Substitutions in a nanobody against a Clostridium recombinase family protein

Target sequence: MNLTLLTTSNTSNDLAVIYTKLSFDKTKNLKTHFEDCKKCLNYTHLKLFKIYNDDSISKDTSLYSRIEFSKLINDAKMGKFSTIIVPSIDRLTRNYNEYLNLKLLLKKLNIKLIVANLYF

Starting nanobody sequence: QVQLQESGGGLVQAGGSLRLSCTYSGQTYEFYQAGWFRQAPGKERETVATIHIDNGYTQYADAVKGRFTISRDNAKDTVYLEMNSLKPEDTAVYYCASKYIPGGGIVPINWGQGTQVTVSS

Folding the sequences together gives this model.
């Protein structure tokens, strides 16, 4: 079967991915790590395509040096999903310039970034 | 630091409408999320609605779904809360708040001073 009709579910517009980066502070975040993201999926009615989780033992937090984030970006460029959900922005980056460059890339790819933590 | 200024509160009869505005300034940091919160006398502050500044994604408390709309105008550095079909239980001080990219020991949440909304029967 030619895959042009089945390259994604019905559309990639209803597919989301979850990206997480584990923290050395395991006791505070492990159990709630995905709960906020799952609530976000339910609220948005998006279907989960894949979960990408980078190992928190890396001290180098550069986005493009992260193995799982690089896989996420490659899948994004292939059109496999339309939404990235993160539990909080600091799981993604603490660097303003990284954030701006990521925003530009995601806009070019027509991908939304959603931060799932609803509590201020 | 980002500074927030709320406006648009007031007294309105039940069933009425108000539009709140939150203008932010001090553009040292790009923040990624803003929201409206409210606190009625003797109650804890609660989330009303939130919006992502970049993509416009919104979330609402169940109590306000279908009646309130949060929106943004990035050209004016302003976030709005359009409140329709107001009820007496919507009476509260409404606060605007924002989150920004953490760094340099900066507090991740900035709060406005609040604006009173009073809905009479």
């Amino acid at each position: 079967m030619n895959l042009t009709l089945l390259t994604t579910s019905n559309t990639s517009n209803d597919l989301a991915v979850i990206y997480t980066k584990l923290s050395f502070d395991k006791t505070k975040n492990l159990k709630t790590h995905f709960e906020d993201c799952k609530k976000c999926l339910n609220y948005t009615h998006l279907k989960l395509f894949k979960i990408y989780n980078d190992d928190s033992i890396s001290k180098d937090t550069s986005l493009y040096s992260r193995i799982e984030f690089s896989k996420l970006i490659n899948d994004a460029k292939m059109g496999k999903f339309s939404t990235i959900i993160v539990p909080s922005i600091d799981r993604l980056t603490r660097n303003y310039n990284e954030y701006l460059n990521l925003k530009l890339l995601l806009k070019k790819l027509n991908i939304k970034l959603i931060v799932a933590n609803l509590y201020f | 630091q980002v500074q927030l200024q709320e406006s648009g509160g007031g007294l309105v009869q039940a069933g009425g409408s108000l539009r709140l505005s939150c203008t932010y300034s001090g553009q040292t940091y790009e923040f990624y999320q803003a929201g409206w919160f409210r606190q009625a006398p003797g109650k804890e502050r609660e989330t009303v609605a939130t919006i992502h500044i970049d993509n416009g994604y919104t979330q609402y408390a169940d109590a306000v779904k279908g009646r309130f709309t949060i929106s943004r105008d990035n050209a004016k550095d302003t976030v709005y809360l359009e409140m329709n079909s107001l009820k007496p239980e919507d009476t509260a001080v409404y606060y605007c708040a924002s989150k920004y990219i953490p760094g340099g020991g900066i507090v991740p949440i900035n709060w406005g001073q609040g604006t009173q909304v009073t809905v009479s029967s």

The site spans target helices bearing Y43, I89, Y96, Y99 and K103, a strand from K112 to V115, and loops containing R94 and the terminal F120. All structures and binding effects here are computed and would need confirming by experiment. Numbering runs sequentially along each chain, without an antibody scheme. Each mutant alters the binder and is compared with the parent sequence, the best design up to that point.

In CDR3, binder K99 rests on target F120 and binder P102 on target R94. Is binding predicted to be preserved, improved or reduced following K99M+P102I? Greatly reduced. No reliable pose emerges. Losing the charge or the proline's rigidity could be responsible.

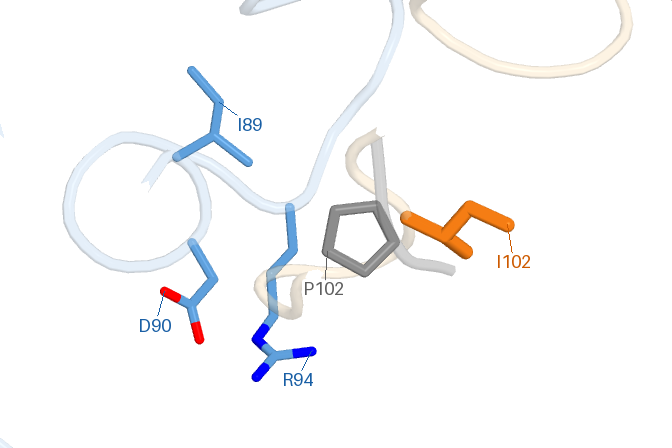
P102I overlaid on the parent's pose near target I89, D90 and R94, with the old side chain gray, the new one orange and target residues blue. Dashes in these pictures mark polar contacts in a single prediction; the discussion ignores those that don't recur across predictions.

Binder D54, in CDR2, forms a salt bridge with target K103, while binder P102 meets target R94. Is a colleague justified in expecting D54S+P102L to bind more poorly? Yes, predicted binding is far weaker. The complex is uncertain. Serine cannot keep the charge pair, though replacing the proline may also matter.

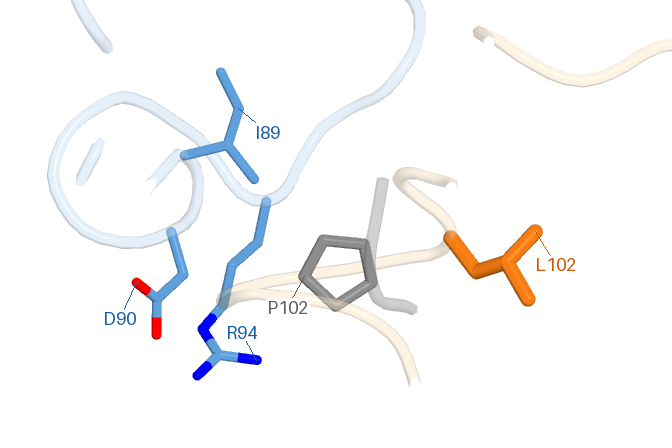
P102L overlaid on the parent's pose near target I89, D90 and R94.

Binder H52, in CDR2, lies against target V115 and hydrogen-bonds to its backbone, and binder D54 pairs with target K103. What happens to binding with H52A+D54P? It is predicted to weaken. The model finds no dependable placement, plausibly because neither new side chain can make the old polar contact.

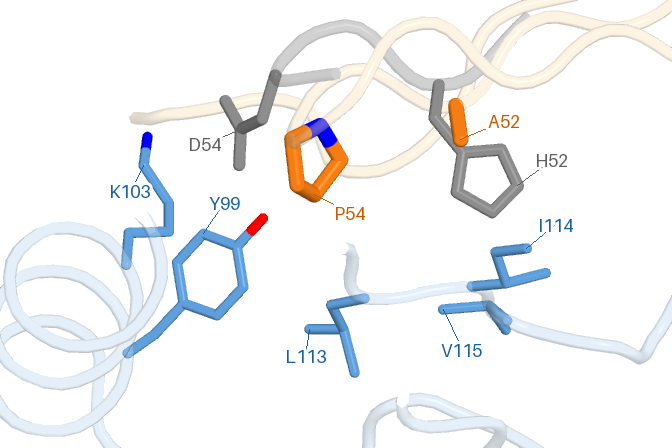
H52A+D54P overlaid on the parent's pose near target K103 and V115.

Binder T50 in CDR2 and A97 in CDR3 both touch target F120. Which way does T50I+A97P shift affinity? Downward, by prediction. The pose is unresolved. Isoleucine may crowd the ring, or proline may distort the base of CDR3.

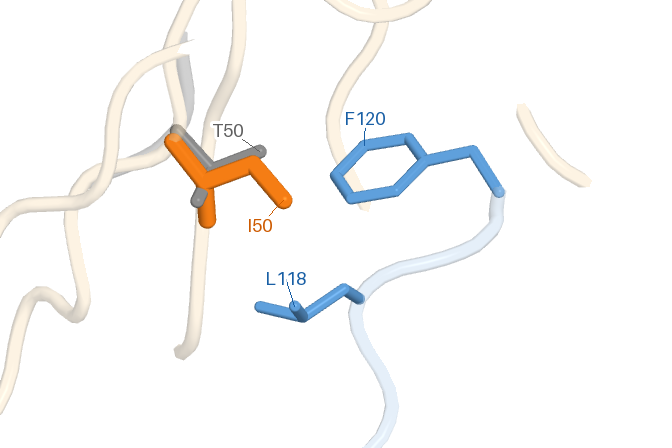
T50I overlaid on the parent's pose near target L118 and F120.

Binder Y32, in CDR1, covers target I89 and V115. Is Y32L worse at binding than the parent sequence? Yes, it is predicted to be worse. No convincing complex forms. Leucine is chemically suited to these nonpolar neighbors, so its shape may be the problem.

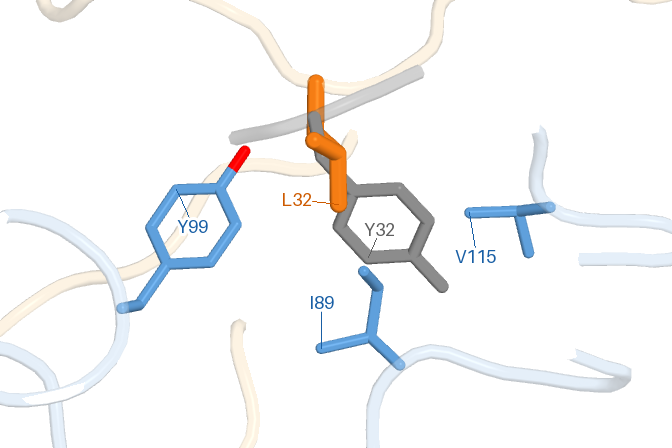
Y32L beside target I89, Y99 and V115.

Binder S98, in CDR3, only grazes target F120. Which word fits binding with S98Y, stronger or weaker? Stronger, the model predicts, and this mutant becomes the parent sequence. Tyrosine also just brushes F120, so the contacts do not explain the gain.

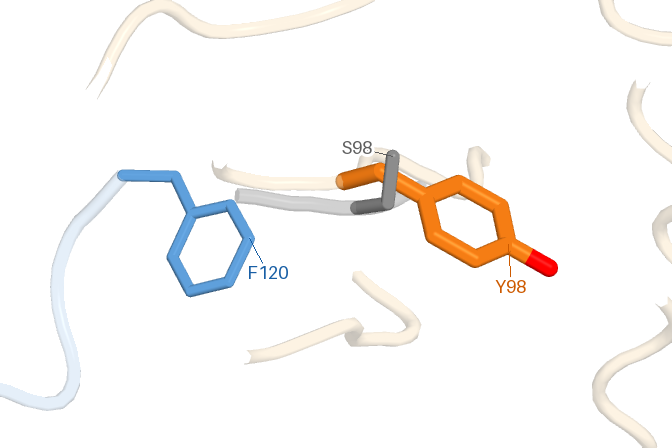
S98Y near target F120.

Binder D54 lies against target K103 and pairs with its charge. Does D54K preserve, improve or reduce binding? It sharply reduces predicted binding. No trustworthy pose remains. Two positive charges would now face each other, and this lone substitution suggests that the acid matters.

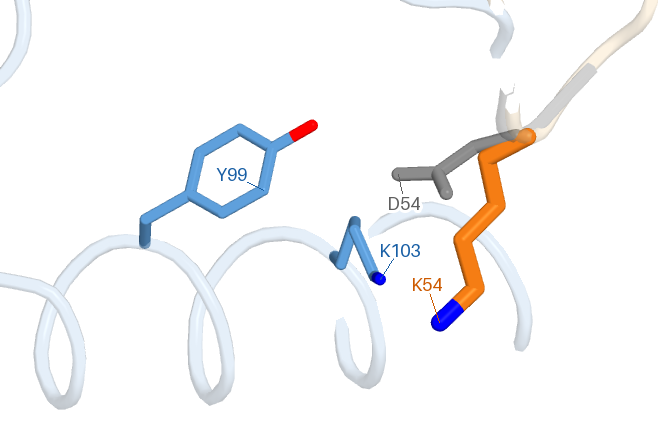
D54K overlaid on the parent's pose near target Y99 and K103.

In CDR1, binder E30 leans on target Y96 and binder A34 skims target F120. Is it true that E30I+A34Q binds more poorly than the parent sequence? Yes, far more poorly in the prediction. The placement is unclear. Isoleucine removes an acid that paired with target K103 in the starting design, and glutamine may be too large for position 34.

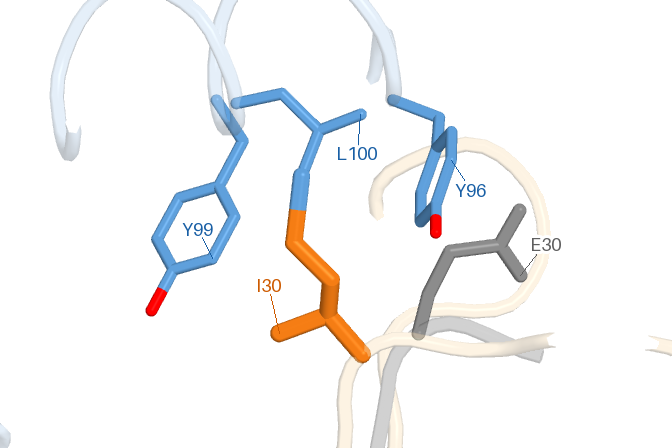
E30I beside target Y96, Y99 and L100.

Binder A34 scarcely reaches target F120, and binder T58, in CDR2, has no lasting target contact. What does A34V+T58F do to binding? Predicted binding gets much weaker. The model cannot settle on a complex. Added bulk might disturb the nanobody's own structure at either position.

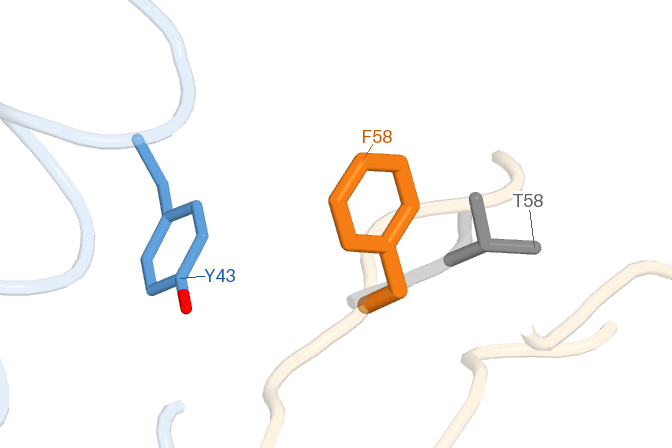
T58F near target Y43.

Binder Y32 sits on target I89 and V115, and binder G103, in CDR3, lightly touches target R94. In which direction does Y32I+G103P move affinity? Upward, by prediction, and both substitutions are carried forward. I32 meets target I89 and Y99, while P103 makes no consistent contact. Isoleucine, branched closer to the backbone than leucine, may fit this nonpolar patch better, or proline may stiffen CDR3. Neither can be credited alone.

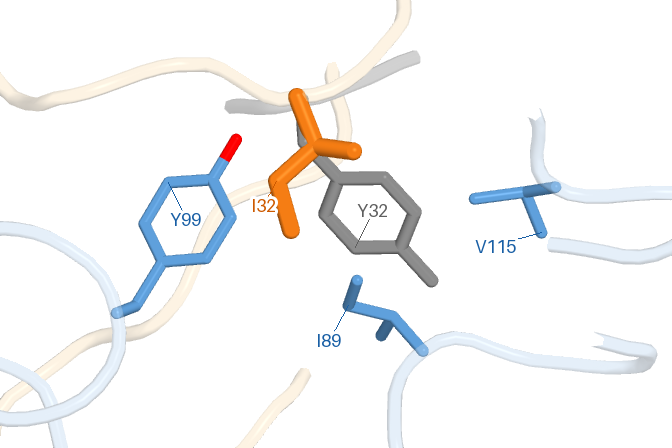
Y32I beside target I89, Y99 and V115.

Binder I101, in CDR3, nestles against target Y96 and Y99. Does I101V bind worse than the parent sequence? Yes, the model rates it worse. Valine still reaches both tyrosines, and binder framework residue K65 gains contact with target Y43. With one carbon fewer, valine probably fills the space by the rings less well.

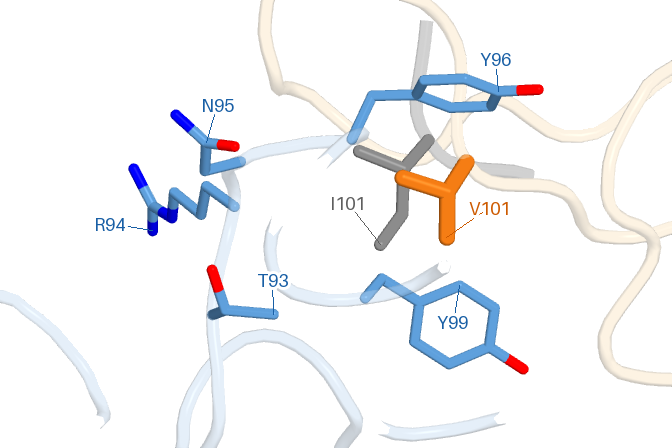
I101V beside target Y96 and Y99.

Binder H52 touches target I114 and V115 and hydrogen-bonds to the V115 backbone. Is binding stronger or weaker with H52N? Stronger, as computed, making this the new parent sequence. Asparagine keeps the V115 contact and hydrogen bond. Binder I32 now reaches V115 too, and binder Q33 gains hydrogen bonds to the backbone and side chain of target N117. Binder T47 loses its bond to the target L118 backbone, binder A97 leaves target F120, and binder D54 retains only its salt bridge. The smaller amide may let CDR1 settle closer to the target.

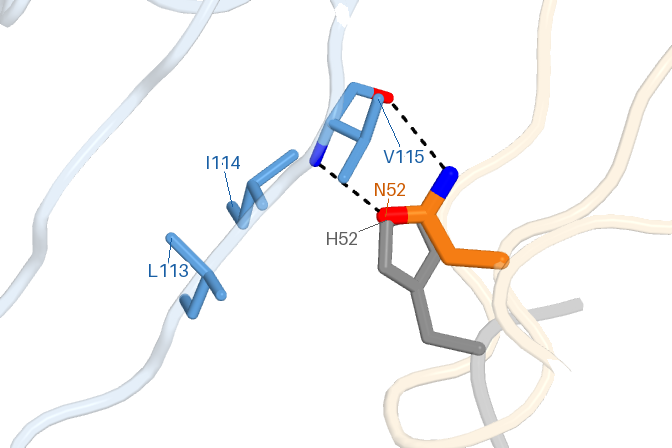
H52N beside target L113, I114 and V115.

Binder I106, in CDR3, makes no regular contact with the target. Is binding preserved, improved or reduced following I106E? Greatly reduced, the model predicts. Glutamate stays clear of the target too. Binder A97 regains target F120, but binder I32, Q33 and K65 respectively lose their links to target V115, the N117 backbone and Y43. The effect seems indirect, perhaps because isoleucine supports the loop's shape.

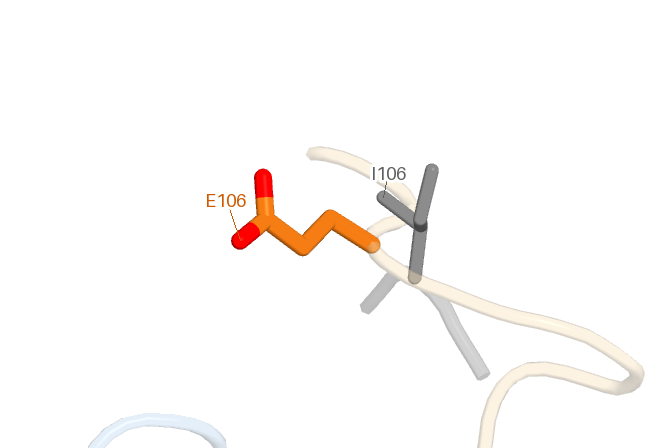
I106E with the parent overlaid on the new pose and no target residue close enough to draw.

Binder Q33, in CDR1, touches target V115 and F120 and hydrogen-bonds to target N117. Would Q33N bind more poorly, as a colleague suspects? Yes, predicted binding falls steeply. No firm pose is found. The amide survives, but on a side chain probably too short for the same bonds.

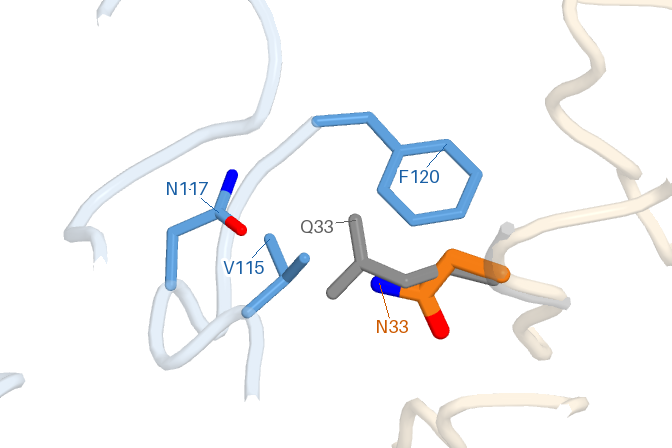
Q33N overlaid on the parent's pose near target V115, N117 and F120.

Binder G35, at the end of CDR1, is just within reach of target F120. What happens if we go with G35E? Binding is expected to get much weaker. The complex is poorly defined. Glutamate likely brings bulk and charge into space the nonpolar ring needs.

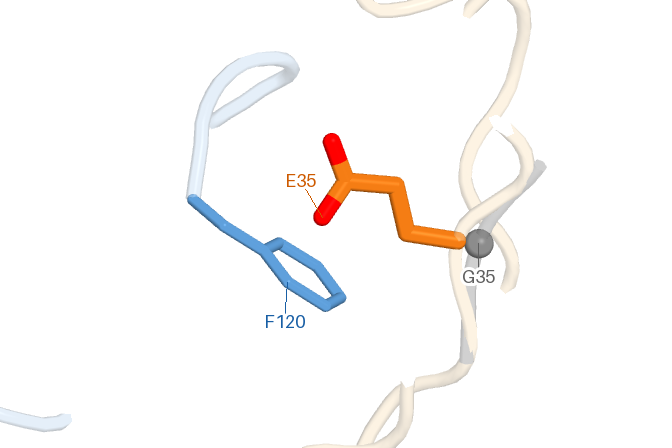
G35E overlaid on the parent's pose near target F120.

Binder Q33 links target V115, N117 and F120. Which way does Q33A shift affinity? Far downward, by prediction. No credible pose appears. Alanine has neither the reach nor the amide, and together with Q33N this suggests that both are needed.

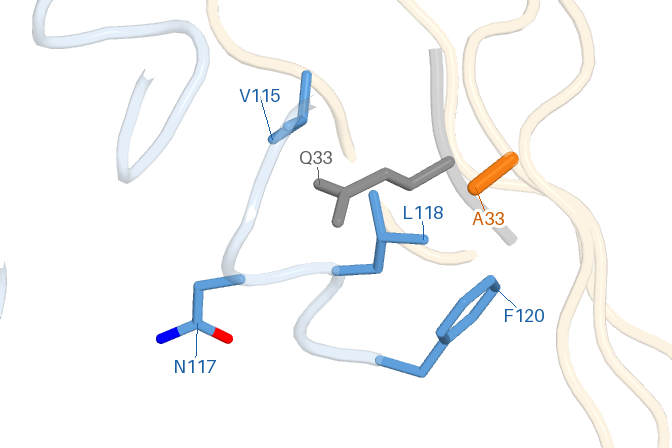
Q33A beside target V115, N117, L118 and F120.

Binder Q33 bonds to target N117, and binder I101 lies on target Y96 and Y99. Is Q33N+I101V worse at binding? Yes, it is predicted to be far worse. Its placement is uncertain. Each shortening is unfavorable alone, and neither appears to compensate for the other.

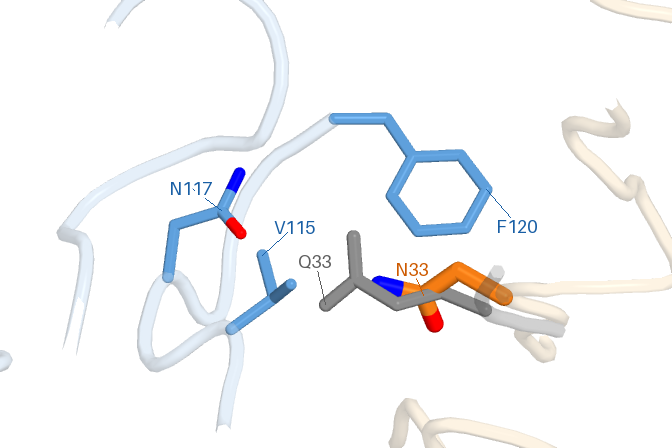
Q33N overlaid on the parent's pose near target V115, N117 and F120.

Binder D54 pairs with target K103, and binder P103 rests on target Y96 in the current parent sequence. Stronger or weaker with D54Y+P103T? Much weaker, the model predicts. It gives no reliable complex. Every mutant lacking D54 fares worse, which points to the salt bridge, although losing the proline may contribute.

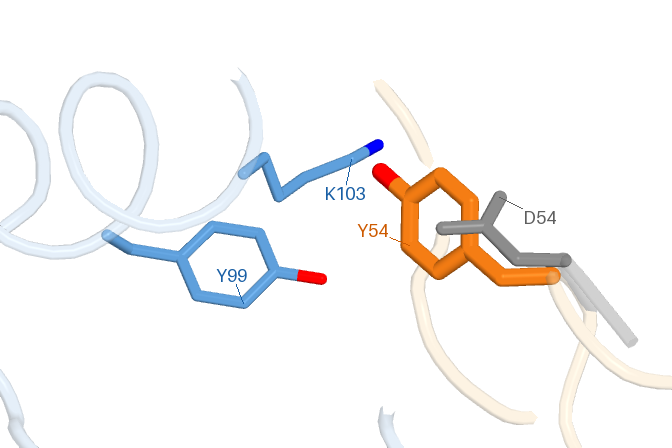
D54Y overlaid on the parent's pose near target Y99 and K103.

The best design overall carries Y32I+H52N+S98Y+G103P. It is predicted to bind far better than the starting nanobody, with moderate confidence in the modelled interface.

Final sequence: QVQLQESGGGLVQAGGSLRLSCTYSGQTYEFIQAGWFRQAPGKERETVATINIDNGYTQYADAVKGRFTISRDNAKDTVYLEMNSLKPEDTAVYYCAYKYIPPGGIVPINWGQGTQVTVSS

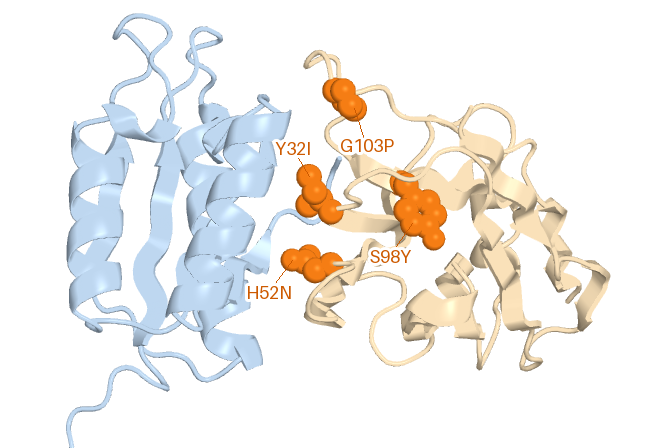
The final complex, target pale blue and binder pale orange, with side chains that differ from the start as orange spheres.

What does this target want from a binder? The predictions favor polar side chains of the proper length along its strand and terminal loop: binder N52 bonding to the V115 backbone and binder Q33 to N117. They favor an acid at binder position 54 facing target K103, and isoleucine at 101 against target Y96 and Y99. Binder I32, on target I89, Y99 and V115, is favored together with P103. Binder Y98 and I106 are also preferred, despite little direct contact.

In the final model, binder Q33, F37, T50, K99 and I109 surround target F120, and binder Y57 covers target C40, Y43, T44 and I114. Binder E30 and K99 add salt bridges to target K103 and D90, respectively. Apart from Q33, these positions are not tested singly.

The predictions argue against shortening binder Q33 or I101, removing the charge of D54, placing leucine at 32, or putting glutamate at 35 or 106. Replacing binder P102 or enlarging A34 also looks unfavorable, though only in combination with other substitutions.